The target was the phage tail assembly protein.

Target sequence: MNAVIDPKEFDAAQAAAAKAAAAADPYTYTHKLQKPLDYEGKHYESLTFNWGKLTGNDSIAIEAELTALNQPVIIPSMSAGYLIRMACRACTEPIGVDVIGAMSIRDYNTIRTKARNFLLRSDL

Starting nanobody (VHH) sequence, numbered sequentially along the chain: QVQLQESGGGSVQAGGSLRLSCVASGSSISNYFVDWYRQAPGKQRELVAGISDRGKADYGDFVKGRFTISRDNAKNTVYLQMDSLKPEDTAVYYCAADYWYATENDDEYWGHGTQVTVSS

Computed backbone of the complex, before any changes:
Amino acid sequence: MNAVIDPKEFDAAQAAAAKAAAAADPYTYTHKLQKPLDYEGKHYESLTFNWGKLTGNDSIAIEAELTALNQPVIIPSMSAGYLIRMACRACTEPIGVDVIGAMSIRDYNTIRTKARNFLLRSDL
Amino acid sequence: QVQLQESGGGSVQAGGSLRLSCVASGSSISNYFVDWYRQAPGKQRELVAGISDRGKADYGDFVKGRFTISRDNAKNTVYLQMDSLKPEDTAVYYCAADYWYATENDDEYWGHGTQVTVSS
């Protein structure tokens, strides 16, 4: 790709990339930890979140958990407690909020933001 | 690839207003979520406001209705209107863009920041 690129060839390449992304499930996010984590005998370098597997039952369960902790959710996209529990439920590995809480603050904030972006664009 | 440049920062007295701009170049911003973050010296970076590619906005709890995020895709620009400013709002403000269906954490872009200083 070091020659002059025909605009039609560039558009075709972009269309092919968009099609590949759509086929790969656009609700899946892989986070490469900026700081790899060793937690309770397990080593983490990346985590994959499948937002698309979440249903209304997940939201109901998360809100019930937070209500029991006296942290009721008013607006899910603005609740850190909701967002990190949503991420845990979406994760392909079984993790709890304690794993996310042990990450560097940069990794925590990025994962929280990706969960928020999913909610902000869609209804759960 | 998107390049972001913030502007509109400066010094203002408490109770005053500023309007920050985040201008994108290199690509259209229309398919990106855009967030404003701020970072005060010695503190962690915190989310101020965000706006989806479809125009839906959310705000950090500390904003309490004082700030408004908006976008103008024709100008490739996202704005943060900041009213009723307090000394606690003093920070460097950054915009960040993330593609609406990002699949990896290296899909986001950051501006260089603009200083906001609020005097009591």

All structures and outcomes below were computed from predicted models of the binding interface, and none was measured.

## Mutant 1: K56R

The predicted affinity of K56R showed no departure from that of the starting design, which remained the current lead. In CDR2, the lysine had rested against target L120. The arginine kept that contact and also reached target D123. Elsewhere, binder Y101 gained a contact with target A22, while binder N105 lost its packing against target K32.

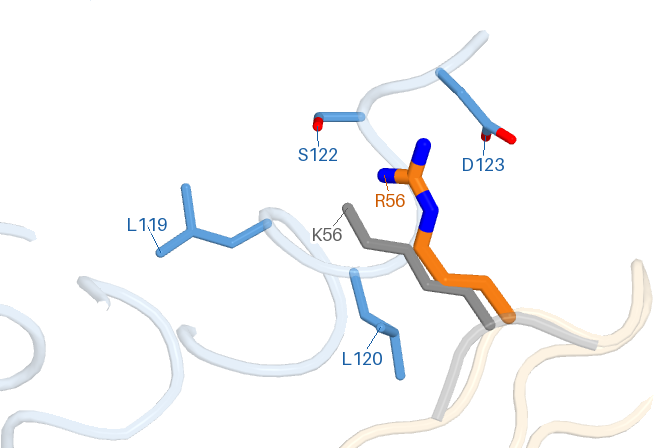
K56R near target L119, L120, S122 and D123, with the old side chain in gray, the new one in orange and the target residues in blue. These views use one predicted model apiece and draw its polar contacts as dashes; some don't hold up in repeat predictions, and the text doesn't count them.

## Mutant 2: F33Y, S52R, A57S

The combination of F33Y, S52R and A57S was a loser for predicted binding and was dropped. Binder F33 in CDR1 had lain against target N117, L120 and R121. In CDR2, S52 had also met target L120, which binder A57 only grazed. The mutant could not be placed reliably on the target. Larger side chains may have crowded this stretch of target helix, but no single change could be blamed.

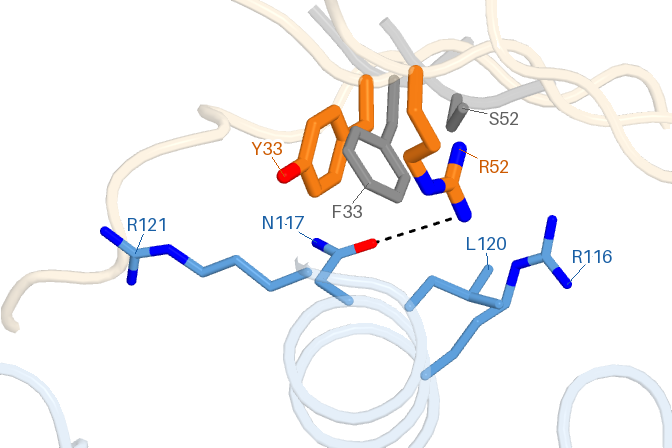
F33Y and S52R with target R116, N117, L120 and R121.

## Mutant 3: G50P, Y59D, Y101M

Grafting G50P, Y59D and Y101M onto the current lead loosened its predicted grip on the target. Binder G50 and Y59, both in CDR2, had made only glancing contact with target R116 and M78, respectively, and Y101 in CDR3 had leaned on target P26. No dependable binding mode emerged, and the changes were discarded. Replacing glycine with proline can strain a backbone, although that effect was not separated from the removal of the tyrosines.

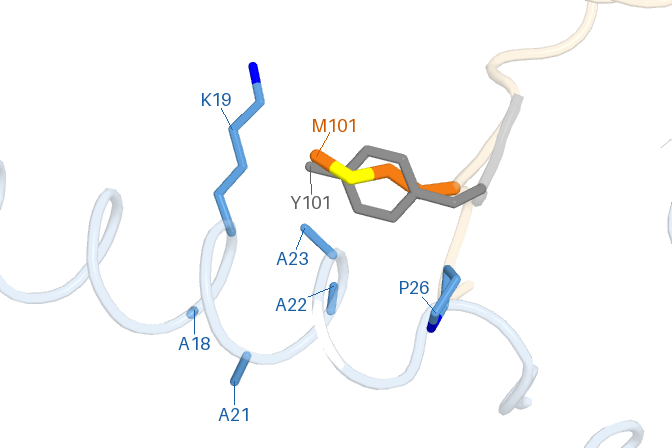
Y101M with target A18, K19, A22 and P26.

## Mutant 4: E108P

For E108P, the computed affinity stayed about level with the current lead, which was retained. The CDR3 glutamate had only brushed target K114, and the proline made no consistent contact, so there was probably little to lose at this position. Binder L47 gained packing against target M78 and binder D58 a hydrogen bond to target S77, without a net benefit.

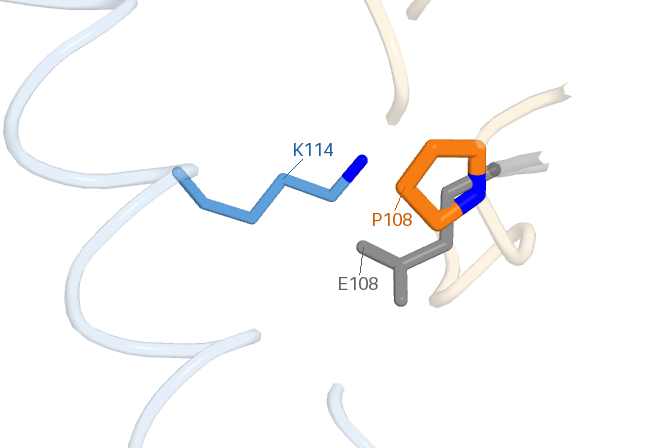
E108P with target K114.

## Mutant 5: I51Y

I51Y was a heavy loser for predicted binding and was rejected. Binder I51 in CDR2 had no persistent contact with the target, and the placement of the mutant was uncertain, so the contacts did not explain the result. This residue usually points into the nanobody core, where a bulky tyrosine might disturb the support for neighbouring interface residues.

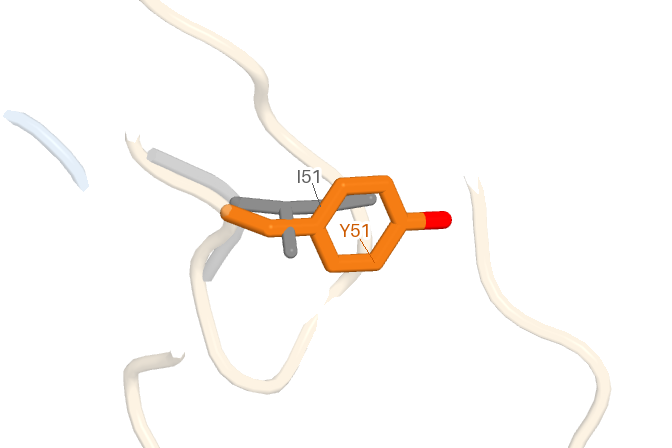
I51Y laid onto the pose of the earlier design, with no target residue close enough to be drawn.

## Mutant 6: F33E, D35T, Y101F

Introducing F33E, D35T and Y101F greatly weakened the modelled hold on the target, and the current lead stood. The changes put a charge where binder F33 had covered target N117, L120 and R121, removed the carboxylate through which binder D35 paired with target R116, and took the hydroxyl from binder Y101 beside target P26. No reliable complex was obtained. The CDR1 changes were chemically the more drastic, but their individual costs were not resolved.

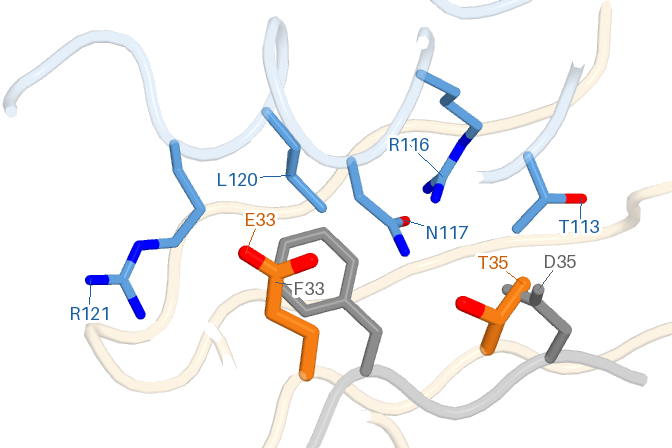
F33E and D35T with target T113, R116, N117, L120 and R121.

## Mutant 7: F33L, Y99R, E108P

With F33L, Y99R and E108P together, predicted affinity improved, and this mutant became the current lead. Binder L33 still lay against target N117 and L120 but no longer reached R121. Binder R99 lightly touched target K114 and N117, where the tyrosine had made no stable contact, and binder P108 lacked the glutamate's faint contact with target K114.

The nanobody also shifted on the target. Binder N31 and D58 gained hydrogen bonds to target K19 and S77, respectively, and binder L47 settled against target M78. Hydrogen bonds from binder Y37 to target T113 and from binder T103 to target T30 were lost, as was the packing of binder Y101 against target P26. E108P had been neutral alone, which suggested that the other changes or their combination mattered, but this mutant did not distinguish among them.

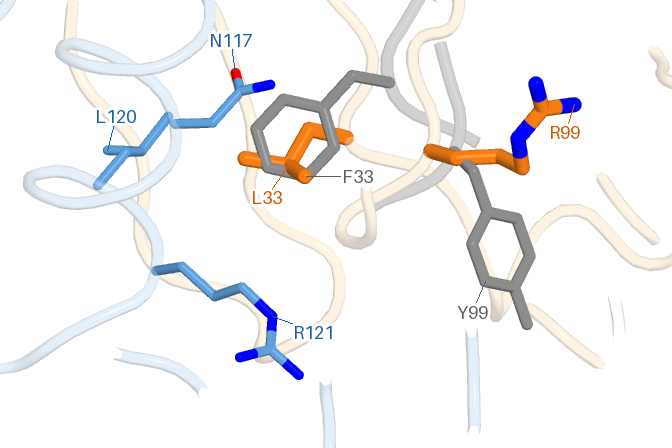
F33L and Y99R with target N117, L120 and R121.

## Mutant 8: D107M

D107M was neutral for predicted binding and was not adopted. The CDR3 aspartate had formed a salt bridge with target R106, whereas the methionine lay against the same arginine. Binder D98 also gained packing against target T113 and K114. The added packing may have offset the lost charge pair.

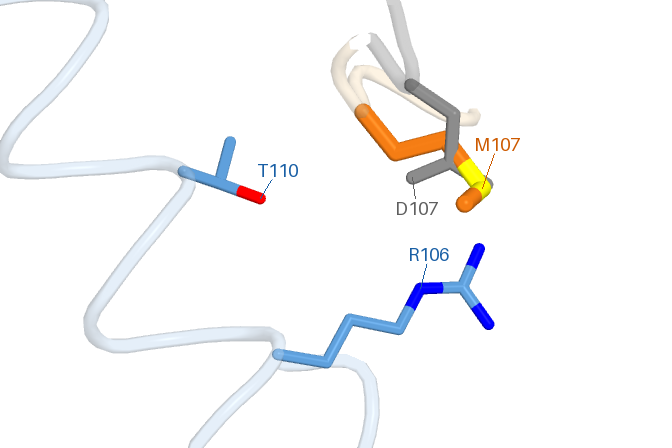
D107M with target R106 and T110.

## Mutant 9: K56R

Grafting K56R onto the current lead tightened its predicted grip, and the change was carried forward. The arginine preserved the lysine's contact with target L120 and added hydrogen bonds to the backbone of target L119 and S122, while binder D98 gained packing against target T113. The same change had been neutral in mutant 1. The intervening shift in pose plausibly brought the guanidinium group, which can donate hydrogen bonds in several directions, within reach of carbonyls at the end of the target helix.

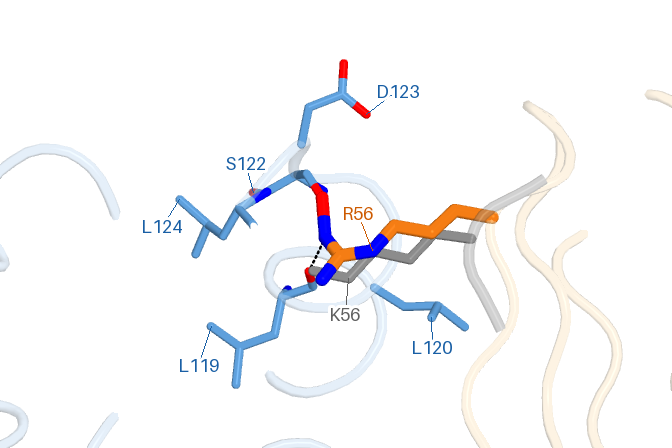
K56R with target L119, L120, S122, D123 and L124.

## Mutant 10: N105D

The expected affinity of N105D was essentially that of the current lead, and the asparagine was kept. Both side chains at this CDR3 position only skimmed target R106. The new negative charge formed no salt bridge, suggesting that being near an arginine was not enough.

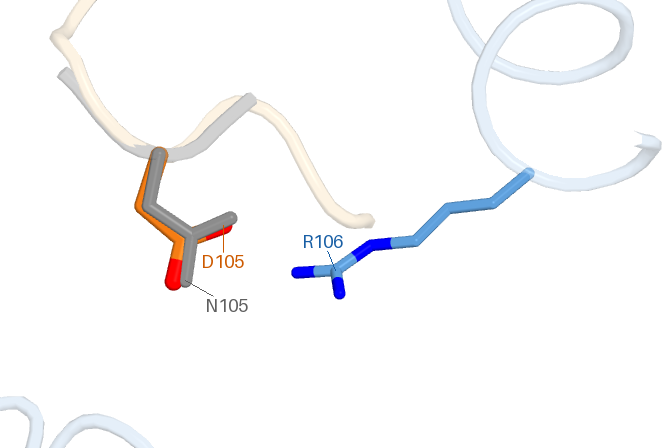
N105D with target R106.

## Mutant 11: D106L

D106L counted as a loss for predicted binding and was set aside. The CDR3 aspartate had hydrogen-bonded to target Y29 and had both packed and formed a salt bridge with target K114. Leucine was left with only a backbone hydrogen bond to that lysine. Contacts of binder N31, D61 and D98 with target K19, I74 and T113, respectively, also disappeared. A hydrocarbon side chain appeared poorly suited to this polar site.

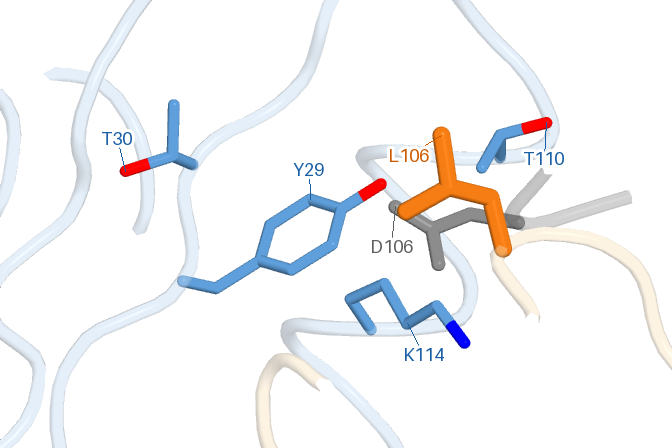
D106L with target Y29, T30, T110 and K114.

## Mutant 12: L33W, Y101E, P108L

Adding L33W, Y101E and P108L sharply loosened the computed grip on the target, and none was kept. In the current lead, binder L33 sat against target N117, L120 and R121, binder Y101 lay on target A18 and K19, and binder P108 grazed target T110. The mutant had no well-defined pose. Tryptophan may have been too large for the helix surface, but the new charge or the loss of proline in CDR3 could also have contributed.

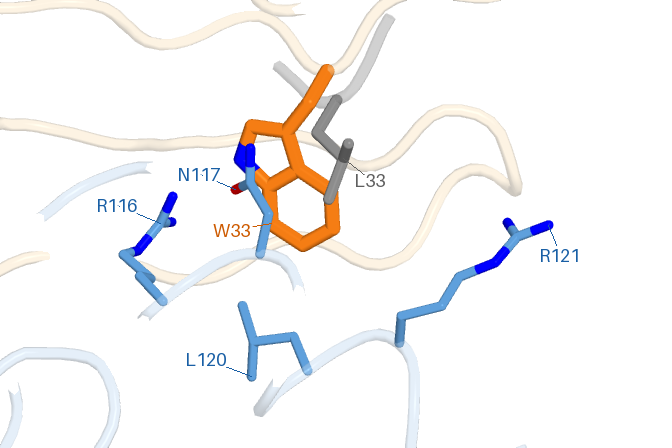
L33W with target R116, N117, L120 and R121.

## Mutant 13: R99L

R99L produced no appreciable departure in predicted affinity, so the arginine stayed. Binder R99 had reached target K114 through a backbone hydrogen bond, whereas the leucine only brushed target N117. Binder D98 also lost its packing against target T113. Tolerance of so different a side chain suggested that the positive charge at position 99 contributed little.

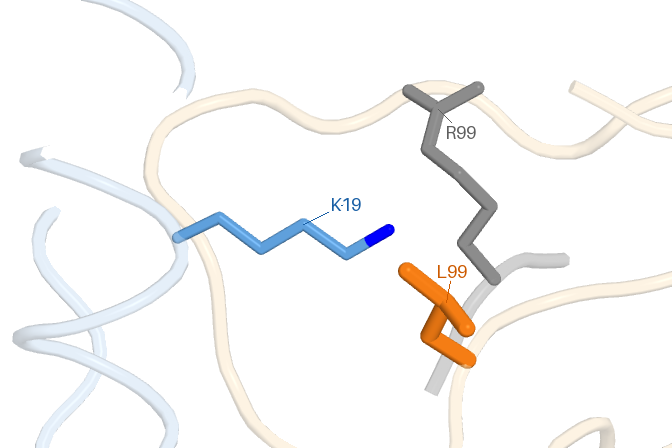
R99L with target K19.

## Mutant 14: L33F

The reversion L33F was a loser for modelled binding, and leucine was retained. Phenylalanine met the same target residues, N117, L120 and R121, but binder S52, D61 and D98 lost their packing against target R121, I74 and T113, respectively. The larger, rigid ring may have kept the surrounding interface from seating closely. By isolating position 33, this mutant supported a contribution of F33L to the gain in mutant 7.

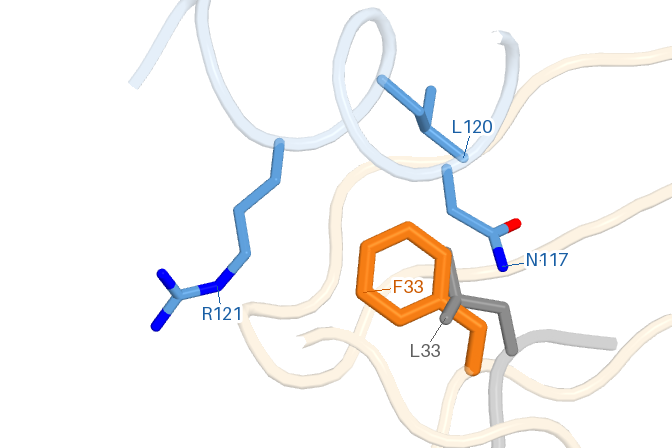
L33F with target N117, L120 and R121.

## Mutant 15: Y101G

Placing Y101G in the current lead greatly strengthened its predicted grip, and the mutant took over as the lead. The tyrosine had rested on target A18 and K19, while the glycine made only slight contact with target P26. The gains arose elsewhere: binder W100 packed against target P26, binder D98 formed a backbone hydrogen bond to target N117, and binder L33 met target R116. Binder N31, L33 and D61 gave up contacts with target K19, L120 and I74, respectively. Removing the ring and freeing the backbone probably let the neighbouring CDR3 residues fit the target more closely.

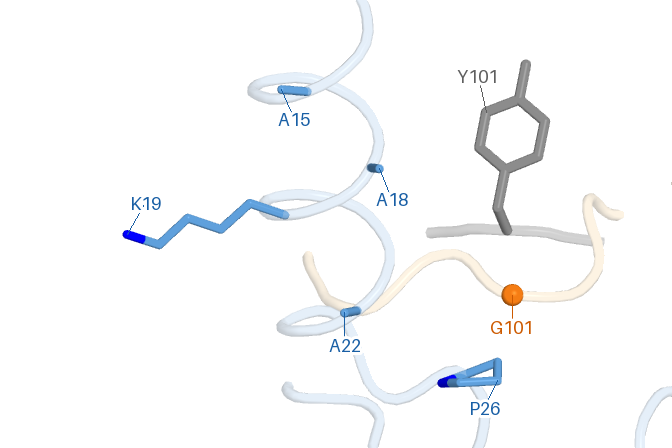
Y101G with target A15, A18, K19, A22 and P26.

## Mutant 16: S52Q

With S52Q, predicted affinity declined from that of the current lead, and serine was kept. Both side chains at this CDR2 position lay against target L120 and R121, but the mutant lost the hydrogen bond from binder R54 to the backbone of target R121. The longer glutamine found no new partner and may have nudged the loop out of position.

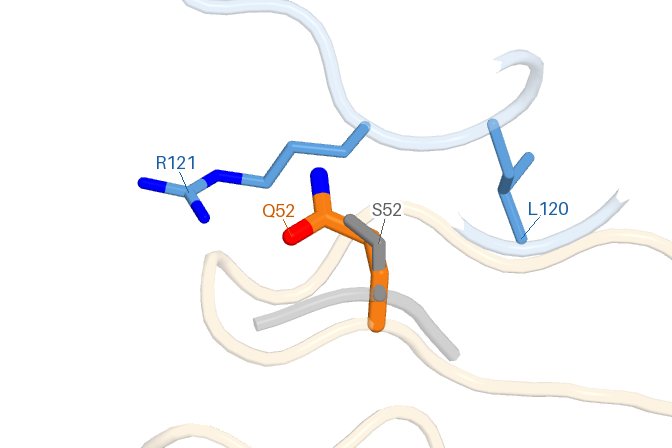
S52Q with target L120 and R121.

## Mutant 17: Y59R, D106N, D107E

Together, Y59R, D106N and D107E were neutral for predicted binding and were not carried forward. Binder position 59 remained at the fringe of target I75 and M78. Binder N106 replaced the salt bridge to target K114 with a hydrogen bond, keeping the backbone bond to that residue but losing the one to target Y29. Binder E107 preserved the salt bridge to target R106 and packed against it, but no longer bonded to target T110. Binder R54 lost its bond to the backbone of target R121, and binder E104 its contact with target T30. Set beside D106L, the result suggested that polarity mattered more than charge at position 106, although compensation among the changes was not excluded.

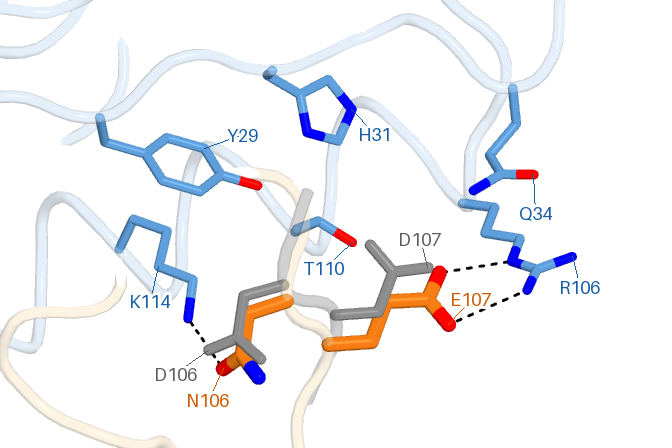
D106N and D107E with target Y29, R106, T110 and K114.

## Resulting design and target preferences

The best design overall was mutant 15, which carried F33L, K56R, Y99R, Y101G and E108P. It was predicted to bind far better than the starting nanobody, and its interface was modelled with confidence.

Final sequence: QVQLQESGGGSVQAGGSLRLSCVASGSSISNYLVDWYRQAPGKQRELVAGISDRGRADYGDFVKGRFTISRDNAKNTVYLQMDSLKPEDTAVYYCAADRWGATENDDPYWGHGTQVTVSS

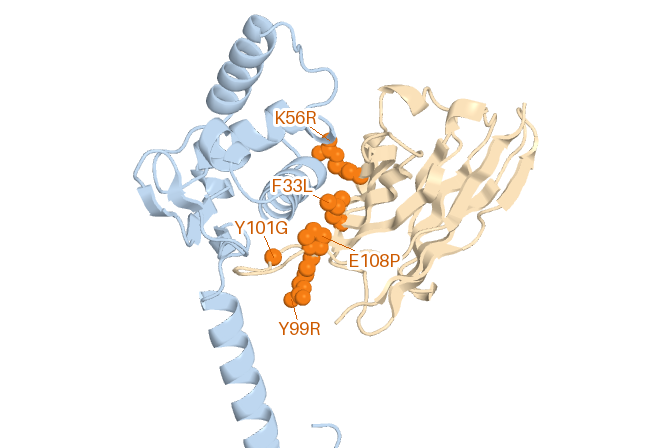
The whole final complex, with the target in pale blue, the binder in pale orange and the side chains that differ from the start as orange spheres.

The predictions favored a binder that faced the target's basic helix with acidic side chains. Binder D35, D53 and D107 paired with target R116, R121 and R106, respectively, binder D58 also met target R116, and binder D98 and D106 shared target K114. Of these, only positions 106 and 107 were changed alone: the former appeared to need a polar side chain, whereas the latter accepted methionine. Binder W100 supplied broad aromatic packing against target P26, Y27, N117, F118 and R121, and framework L47 covered target M78 and R116. Binder T103 and N105 paired backbone to backbone with target T30.

Around these contacts, the models favored modest bulk, with leucine over phenylalanine at binder position 33, serine over glutamine at 52 and, most strongly, glycine over tyrosine at 101. Arginine was preferred at 56 once it could reach the target backbone at the end of the helix, while positions 99, 105 and 108 tolerated the single changes tried. The predictions argued against tyrosine at binder position 51, leucine at 106, and larger side chains where CDR1 and CDR2 met target L120 and R121.